# A nanobody against the C2 domain of synaptotagmin-16

The starting design was a nanobody that rested its CDR1 and CDR3 loops against a C2 domain of human synaptotagmin-16.

Target: KCGDLDVIFEYRAASQKLTVTIVRAQGLPDKDRSGVNSWQVHVVLLPGKKHRGRTNIQRGPNPVFREKVTFAKLEPRDVAACAVRFRLYAARKMTRERMMGEKLFYLSHLHPEGEMKVTL

Starting nanobody: EVQLVESGGGLVQPGGSLTLSCAASGFRIRRVNMAWYRQAPGKKRELVAGINDEGHTKYMDSVKGRFTISRDNAKNSVYLQMNSLRAEDTAVYYCATLIGPGGSDDYSGDYVSLWGQGTLVTVSS

Predicted complex (target, then binder):
Amino acid sequence: KCGDLDVIFEYRAASQKLTVTIVRAQGLPDKDRSGVNSWQVHVVLLPGKKHRGRTNIQRGPNPVFREKVTFAKLEPRDVAACAVRFRLYAARKMTRERMMGEKLFYLSHLHPEGEMKVTL
Amino acid sequence: EVQLVESGGGLVQPGGSLTLSCAASGFRIRRVNMAWYRQAPGKKRELVAGINDEGHTKYMDSVKGRFTISRDNAKNSVYLQMNSLRAEDTAVYYCATLIGPGGSDDYSGDYVSLWGQGTLVTVSS
Repeated sequence: KCGDLDVIFEYRAASQKLTVTIVRAQGLPDKDRSGVNSWQVHVVLLPGKKHRGRTNIQRGPNPVFREKVTFAKLEPRDVAACAVRFRLYAARKMTRERMMGEKLFYLSHLHPEGEMKVTL
Repeated sequence: EVQLVESGGGLVQPGGSLTLSCAASGFRIRRVNMAWYRQAPGKKRELVAGINDEGHTKYMDSVKGRFTISRDNAKNSVYLQMNSLRAEDTAVYYCATLIGPGGSDDYSGDYVSLWGQGTLVTVSS
């Protein structure tokens, strides 16, 4: 566990779009201990590898993203056969970004009521 | 409603055969891996057989040559043909969908996205 991610899922059958809002992250490693204070979230719709999105980089111990990633052409009959993979990355200036944690959220378990917490 | 419903369980004599069916509703199975697991009383749930979205199969050693998993995406169903049944095959059999991060071992129970309620198979000695 490296922290928690507050997210909102919204599926609109009429447009066949799943929107994932990345609201904020909390409980991340302290800058003084980790040496990192810049964060980015990557979001992938599974199965498959083409549906990807990522947030802008945000700073702080509790970065606020408030960003949406939209996955199009998702037929209603396929929603519960999908999962959203979240990865939290520490952004680095001169080197490759570092993956800090990941979690798969299965859309078969989706409850469409407000913010939910995803533990990384 | 999103669910997996197993059927076809029952009482069978050793050496007999039984076909289990799993019907999915509320979603299409065509893009996900499917599997049968089983759980005998007092034991951990274990993988019996899996079939990926391309039709490639995997079996636990004790059922190889006796059990056959298949899928029919048009009927949104998965099947387990069980032949040469033994008392040790007595268990509740569960259908499952799996969505993993990728890689060759996609049948870890950690990647199960949906379980059925189970169907009991009893092989009487």

Numbering is sequential along each chain and follows no antibody scheme. In CDR1, Arg28 and Arg30 faced the target's acidic Glu75 and Asp78, in and beside a helix, while Phe27, Val32 and framework Val2 covered target Ala80 and Ala81. In CDR3, Ile99 and Ser113 met a target strand at Tyr106. All structures and changes in binding described here were predicted, not measured.

## CDR1 and the base of CDR3

What happened to predicted binding with aspartate in place of Gly26 and threonine in place of Arg30 was that it fell sharply. In CDR1, Gly26 had grazed target Arg77 and Ala80, and Arg30 had formed a salt bridge with target Asp78. The mutant had no reliable pose, perhaps because a less positive loop suited the acidic patch poorly.

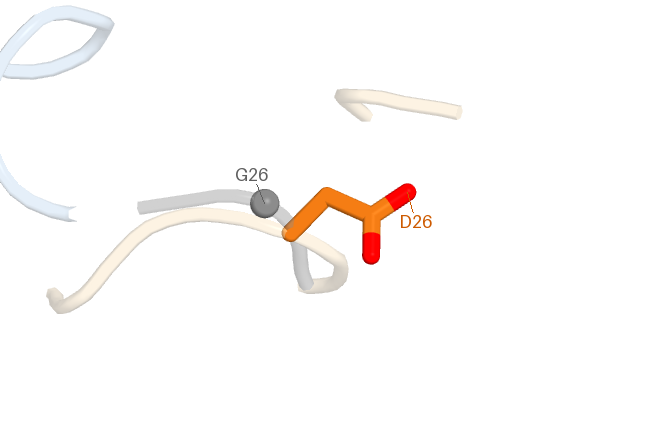
Aspartate in place of Gly26, with no target residue near enough to draw; close-ups show old side chains gray, new ones orange and target residues blue. Each close-up shows one of several predicted models, with close polar atoms joined by dashes; the text goes by what most predictions agree on, which may be fewer bonds.

When the binder carried tyrosine in place of Gly100, modelled binding stayed about level. This CDR3 glycine had brushed target Leu46 and Leu104. The added ring found no lasting partner, and binder Ile99 lost its backbone hydrogen bond to target Tyr106. The starting design remained the parent sequence.

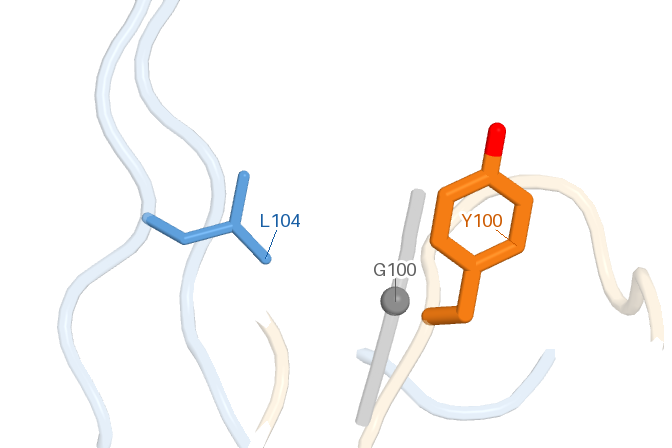
Tyrosine in place of Gly100, with target Leu104.

The computed verdict on threonine in place of Arg28 and tyrosine in place of Arg31 was much weaker binding. Arg28 had paired with target Glu75 and Asp78 and, despite their like charges, lain against target Arg77, bonded backbone to backbone. Arg31 had rested on target Pro47 and hydrogen-bonded to its backbone. The mutant could not be placed with confidence, and either loss might have been responsible.

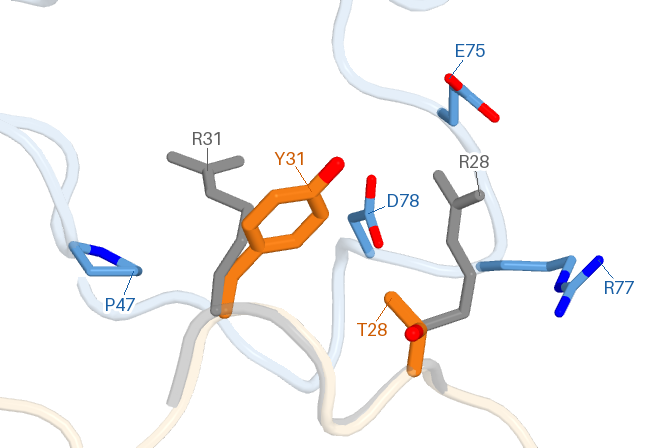
Threonine and tyrosine in place of Arg28 and Arg31, overlaid on the parent pose, with target Pro47, Glu75, Arg77 and Asp78.

With tryptophan in place of Ile99 and histidine in place of Ser113, predicted binding dropped steeply. Ile99 had nestled among target Leu46, Ala81, Cys82, Ala83 and Tyr106. Ser113 had touched that tyrosine while its backbone bonded to target Ser108 and His109. No dependable pose emerged, suggesting too little room for one or both rings.

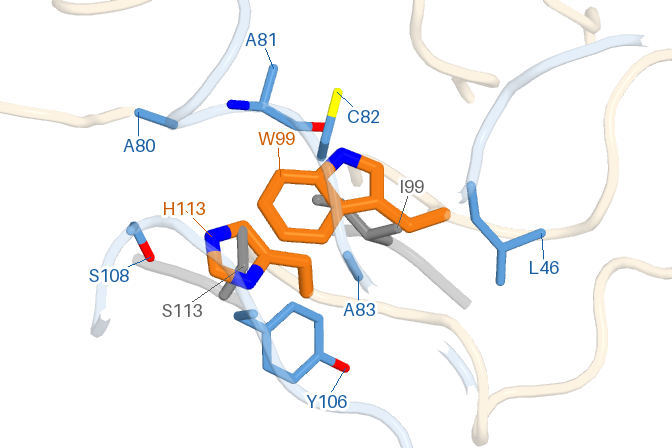
Tryptophan and histidine in place of Ile99 and Ser113, with target Leu46, Ala80 to Ala83, Tyr106 and Ser108.

Putting tyrosine in place of Phe27 and glycine in place of Ser113 sent expected binding far down. The original side chains had lain against target Ala80 and Tyr106, respectively. A hydroxyl at a nonpolar contact or a looser backbone could each have been costly, but the mutant's position was too uncertain to tell.

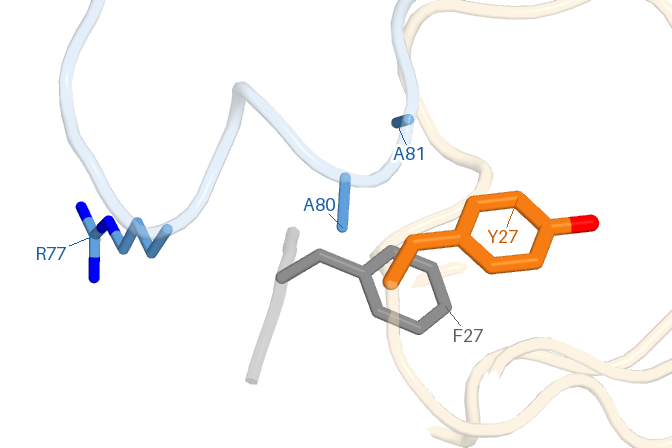
Tyrosine in place of Phe27, with target Arg77, Ala80 and Ala81.

For tryptophan in place of Gly26 and threonine in place of Arg28, the verdict was far poorer predicted binding, with no convincing pose. A bulky ring replaced a marginal contact, while short, neutral threonine could not reproduce the salt bridges to target Glu75 and Asp78.

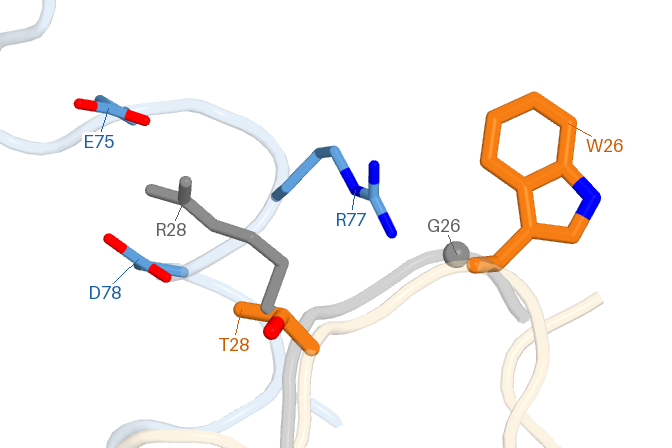
Tryptophan and threonine in place of Gly26 and Arg28, with target Glu75, Arg77 and Asp78.

What followed from threonine in place of Arg28 and valine in place of Ile99 was a large fall in computed binding. The same salt bridges were forfeited, and the side chain in the nonpolar patch around target Leu46 lost a carbon. The pose was again unresolved, and valine's own effect could not be separated.

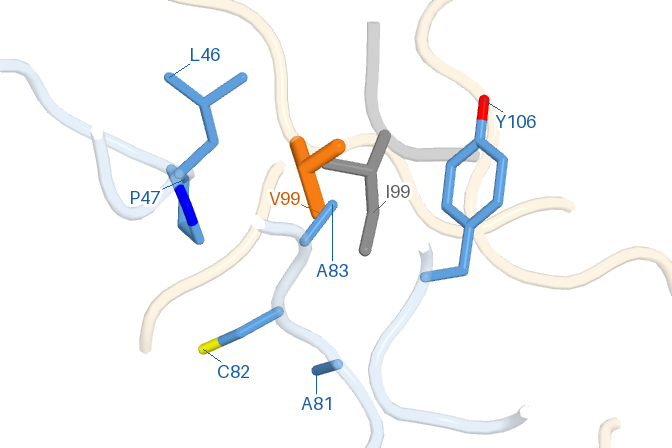
Valine in place of Ile99, with target Leu46, Pro47, Ala81 to Ala83 and Tyr106.

## The rim of the site and the acidic patch

When the binder carried arginine in place of Gly26 and serine in place of Gly100, predicted binding went up. Both glycines had only skimmed the target, and neither replacement held a steady contact, so the contacts did not explain the gain. Reduced loop flexibility was one possibility. This mutant became the parent sequence.

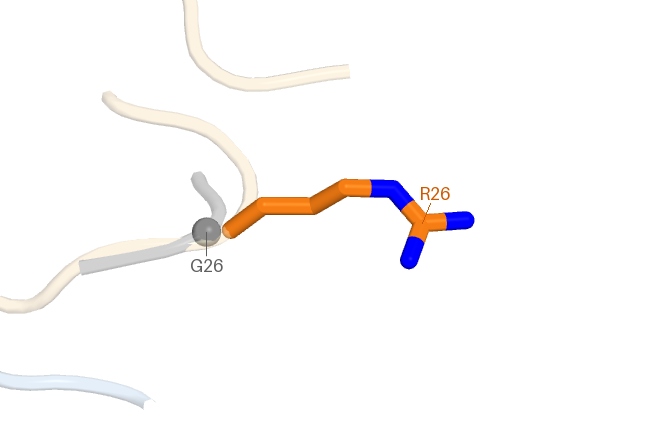
Arginine in place of Gly26, with no target residue near enough to draw.

The modelled verdict on glycine in place of Ser113, now alone, was weaker binding. The backbone bonds to target Ser108 and His109 survived, but packing against target Tyr106 disappeared, as did binder Asp110's backbone bond to that tyrosine. The small serine side chain apparently helped seat this part of CDR3.

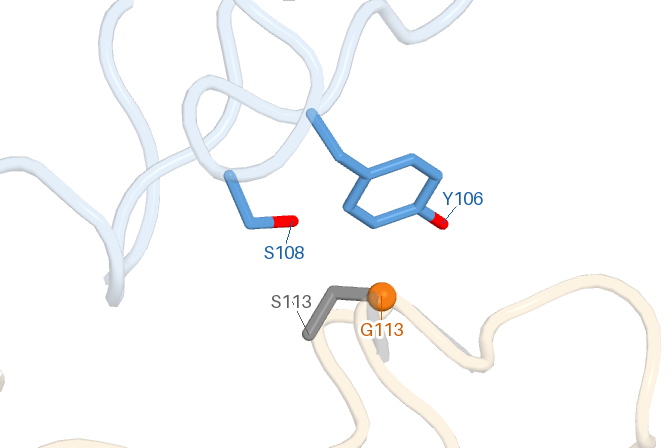
Glycine in place of Ser113, with target Tyr106 and Ser108.

With proline in place of Arg28 and isoleucine in place of Val32, expected binding plunged, leaving no trustworthy pose. Proline offered neither a charge for the target's acids nor a backbone NH, and isoleucine may have crowded the spot where valine had met target Ala81.

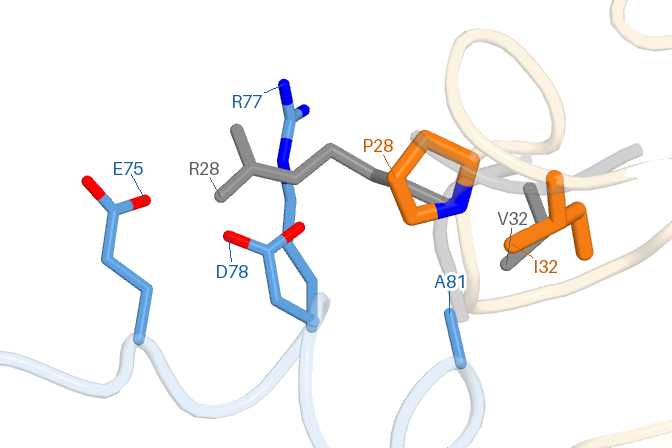
Proline and isoleucine in place of Arg28 and Val32, with target Glu75, Arg77, Asp78 and Ala81.

Putting glutamate in place of Asp110 and isoleucine in place of Leu114 raised predicted binding. In CDR3, glutamate kept aspartate's charge and its backbone bond to target Tyr106, while isoleucine settled against target Ser108, which leucine had scarcely reached. The closer fit may have helped, although neither mutation was tested alone. Both entered the parent sequence.

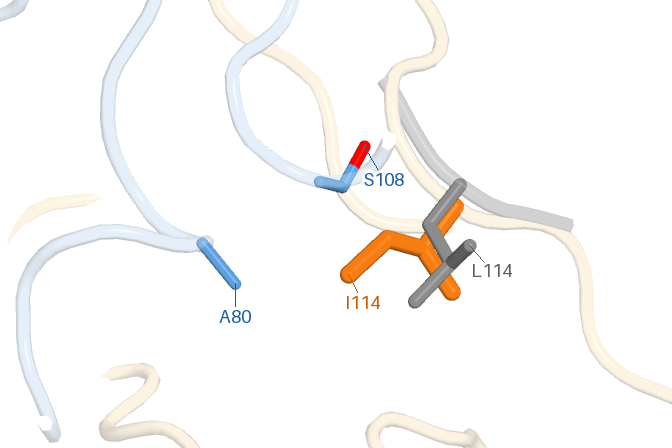
Isoleucine in place of Leu114, with target Ala80 and Ser108.

For glycine in place of Arg26 and threonine in place of Arg28, the computed verdict was greatly worsened binding, with no settled pose. Arg26 had at most brushed target Arg77, whereas Arg28 had engaged target Glu75 and Asp78. Every mutant lacking Arg28 had fared this badly, implicating that residue, though each carried a second mutation.

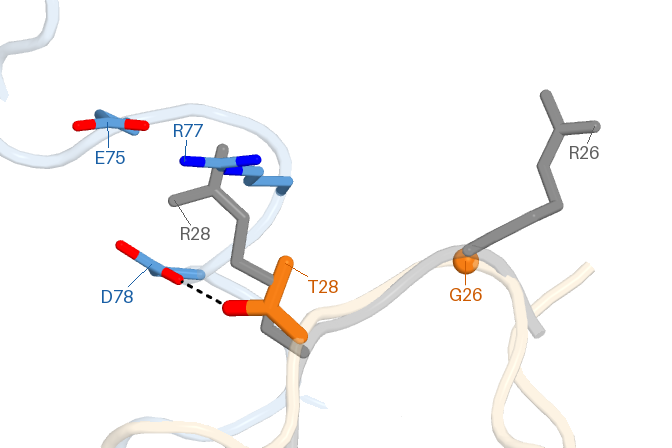
Glycine and threonine in place of Arg26 and Arg28, with target Glu75, Arg77 and Asp78.

## CDR3 along the target's strands

What happened to modelled binding with aspartate in place of Gly102 was that it rose. Glycine had lacked a stable partner, but aspartate made a backbone hydrogen bond to Lys49 in a target loop. Binder Pro101 gained a backbone bond to target Arg85, and binder Ser113 a further bond to target Ser108, although binder Ile99 slipped off target Ala81. A short acid plausibly steadied CDR3 beside these basic residues. The mutation joined the parent sequence.

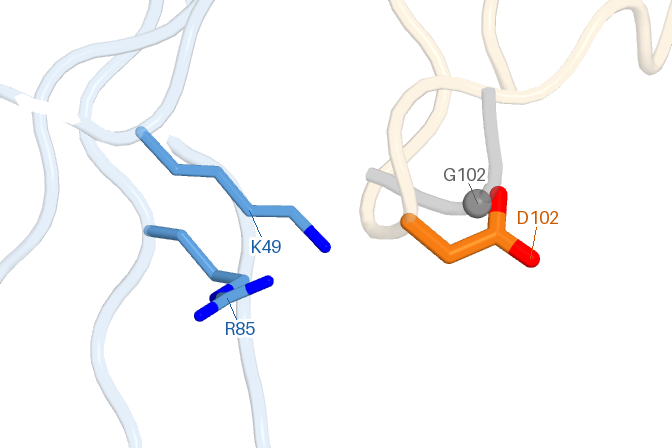
Aspartate in place of Gly102, with target Lys49 and Arg85.

When the binder carried tyrosine in place of Pro101, predicted binding went down sharply. Tyrosine kept proline's backbone bond to target Arg85 and its contact with target Leu104, and also spread over target Arg85, Glu102 and Lys103. However, binder Arg31 lost its bond to the backbone of target Pro47. Proline's constraint on the loop may have mattered more than the extra contact.

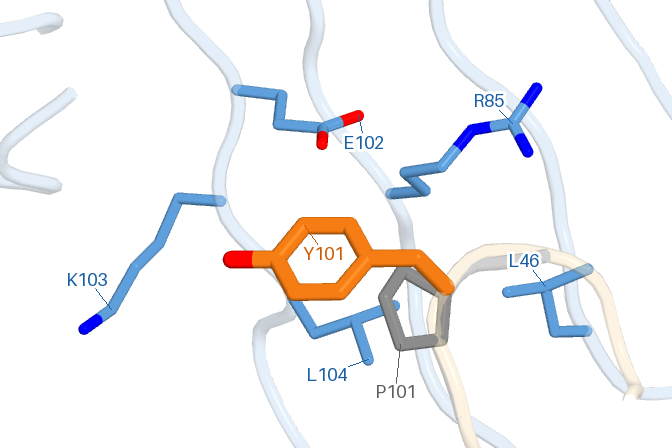
Tyrosine in place of Pro101, with target Leu46, Arg85 and Glu102 to Leu104.

The verdict on leucine in place of Tyr111 was poorer expected binding. The position kept its backbone bond to target Tyr106, while binder Glu110 gained such a bond and binder Ile99 lost one. Binder Ser113 also lost its added bond to target Ser108. The ring may therefore have supported the loop's shape.

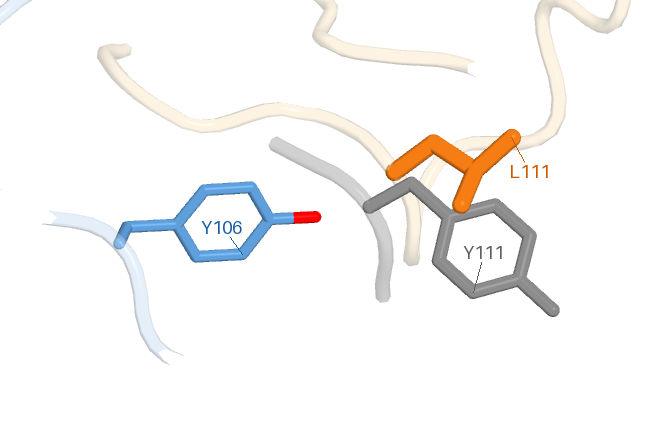
Leucine in place of Tyr111, with target Tyr106.

With glutamate in place of Asp102, computed binding declined. The hydrogen bonds to target Lys49, Arg85 and Ser108 that had arrived with aspartate all vanished. New contacts from binder Ile99, Glu110 and Tyr111 to target Ala81, Tyr106 and Leu104, respectively, did not compensate. Since the charge was unchanged, side-chain length seemed to matter.

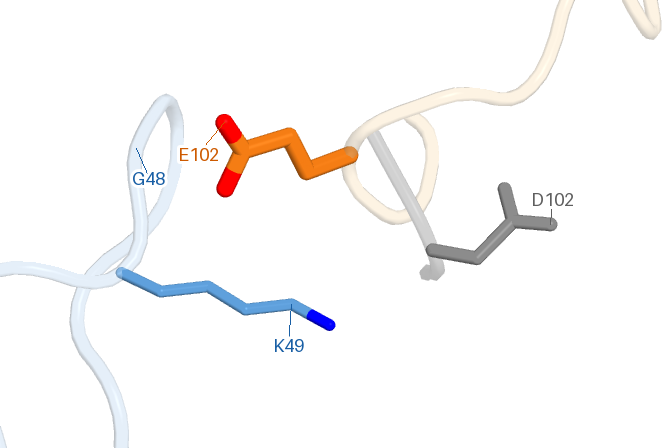
Glutamate in place of Asp102, with the parent overlaid on the new pose, beside target Gly48 and Lys49.

## The whole interface

The best design carried Arg26, Ser100, Asp102, Glu110 and Ile114. It had a confidently modelled interface and was predicted to bind far better than the starting nanobody.

Final nanobody: EVQLVESGGGLVQPGGSLTLSCAASRFRIRRVNMAWYRQAPGKKRELVAGINDEGHTKYMDSVKGRFTISRDNAKNSVYLQMNSLRAEDTAVYYCATLISPDGSDDYSGEYVSIWGQGTLVTVSS

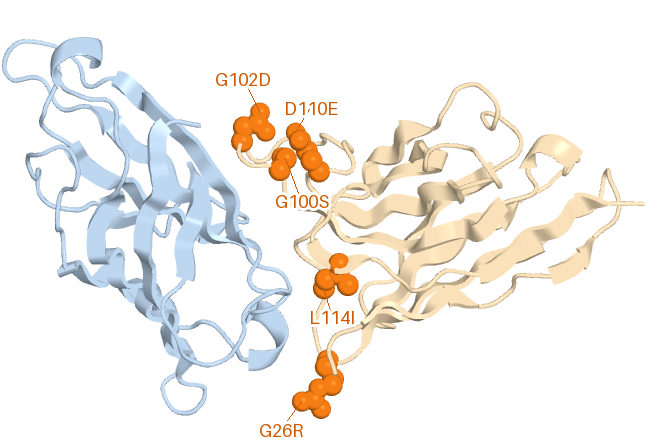
The final complex, with the target pale blue, the binder pale orange and side chains that differ from the start as orange spheres.

In CDR1, the predictions favored arginines at 28 and 30 for the target's acidic patch, Arg31 against target Pro47, and nonpolar Phe27 and Val32 over the target's alanines. In CDR3, they favored a medium aliphatic side chain at 99 for the patch around target Leu46, and the pair Glu110 and Ile114. Arg26 and Ser100 together did better than glycines at the rim. All these preferences rested on paired mutations.

Single mutations supported proline at binder position 101, a short acid at 102, tyrosine at 111 and serine at 113, all residues that made backbone hydrogen bonds to the target. The predictions argued against removing the CDR1 arginines, putting rings at 99 and 113 together, trimming Ser113 to glycine, lengthening the acid at 102, or trading Pro101 for a large aromatic residue, even one that touched more of the target.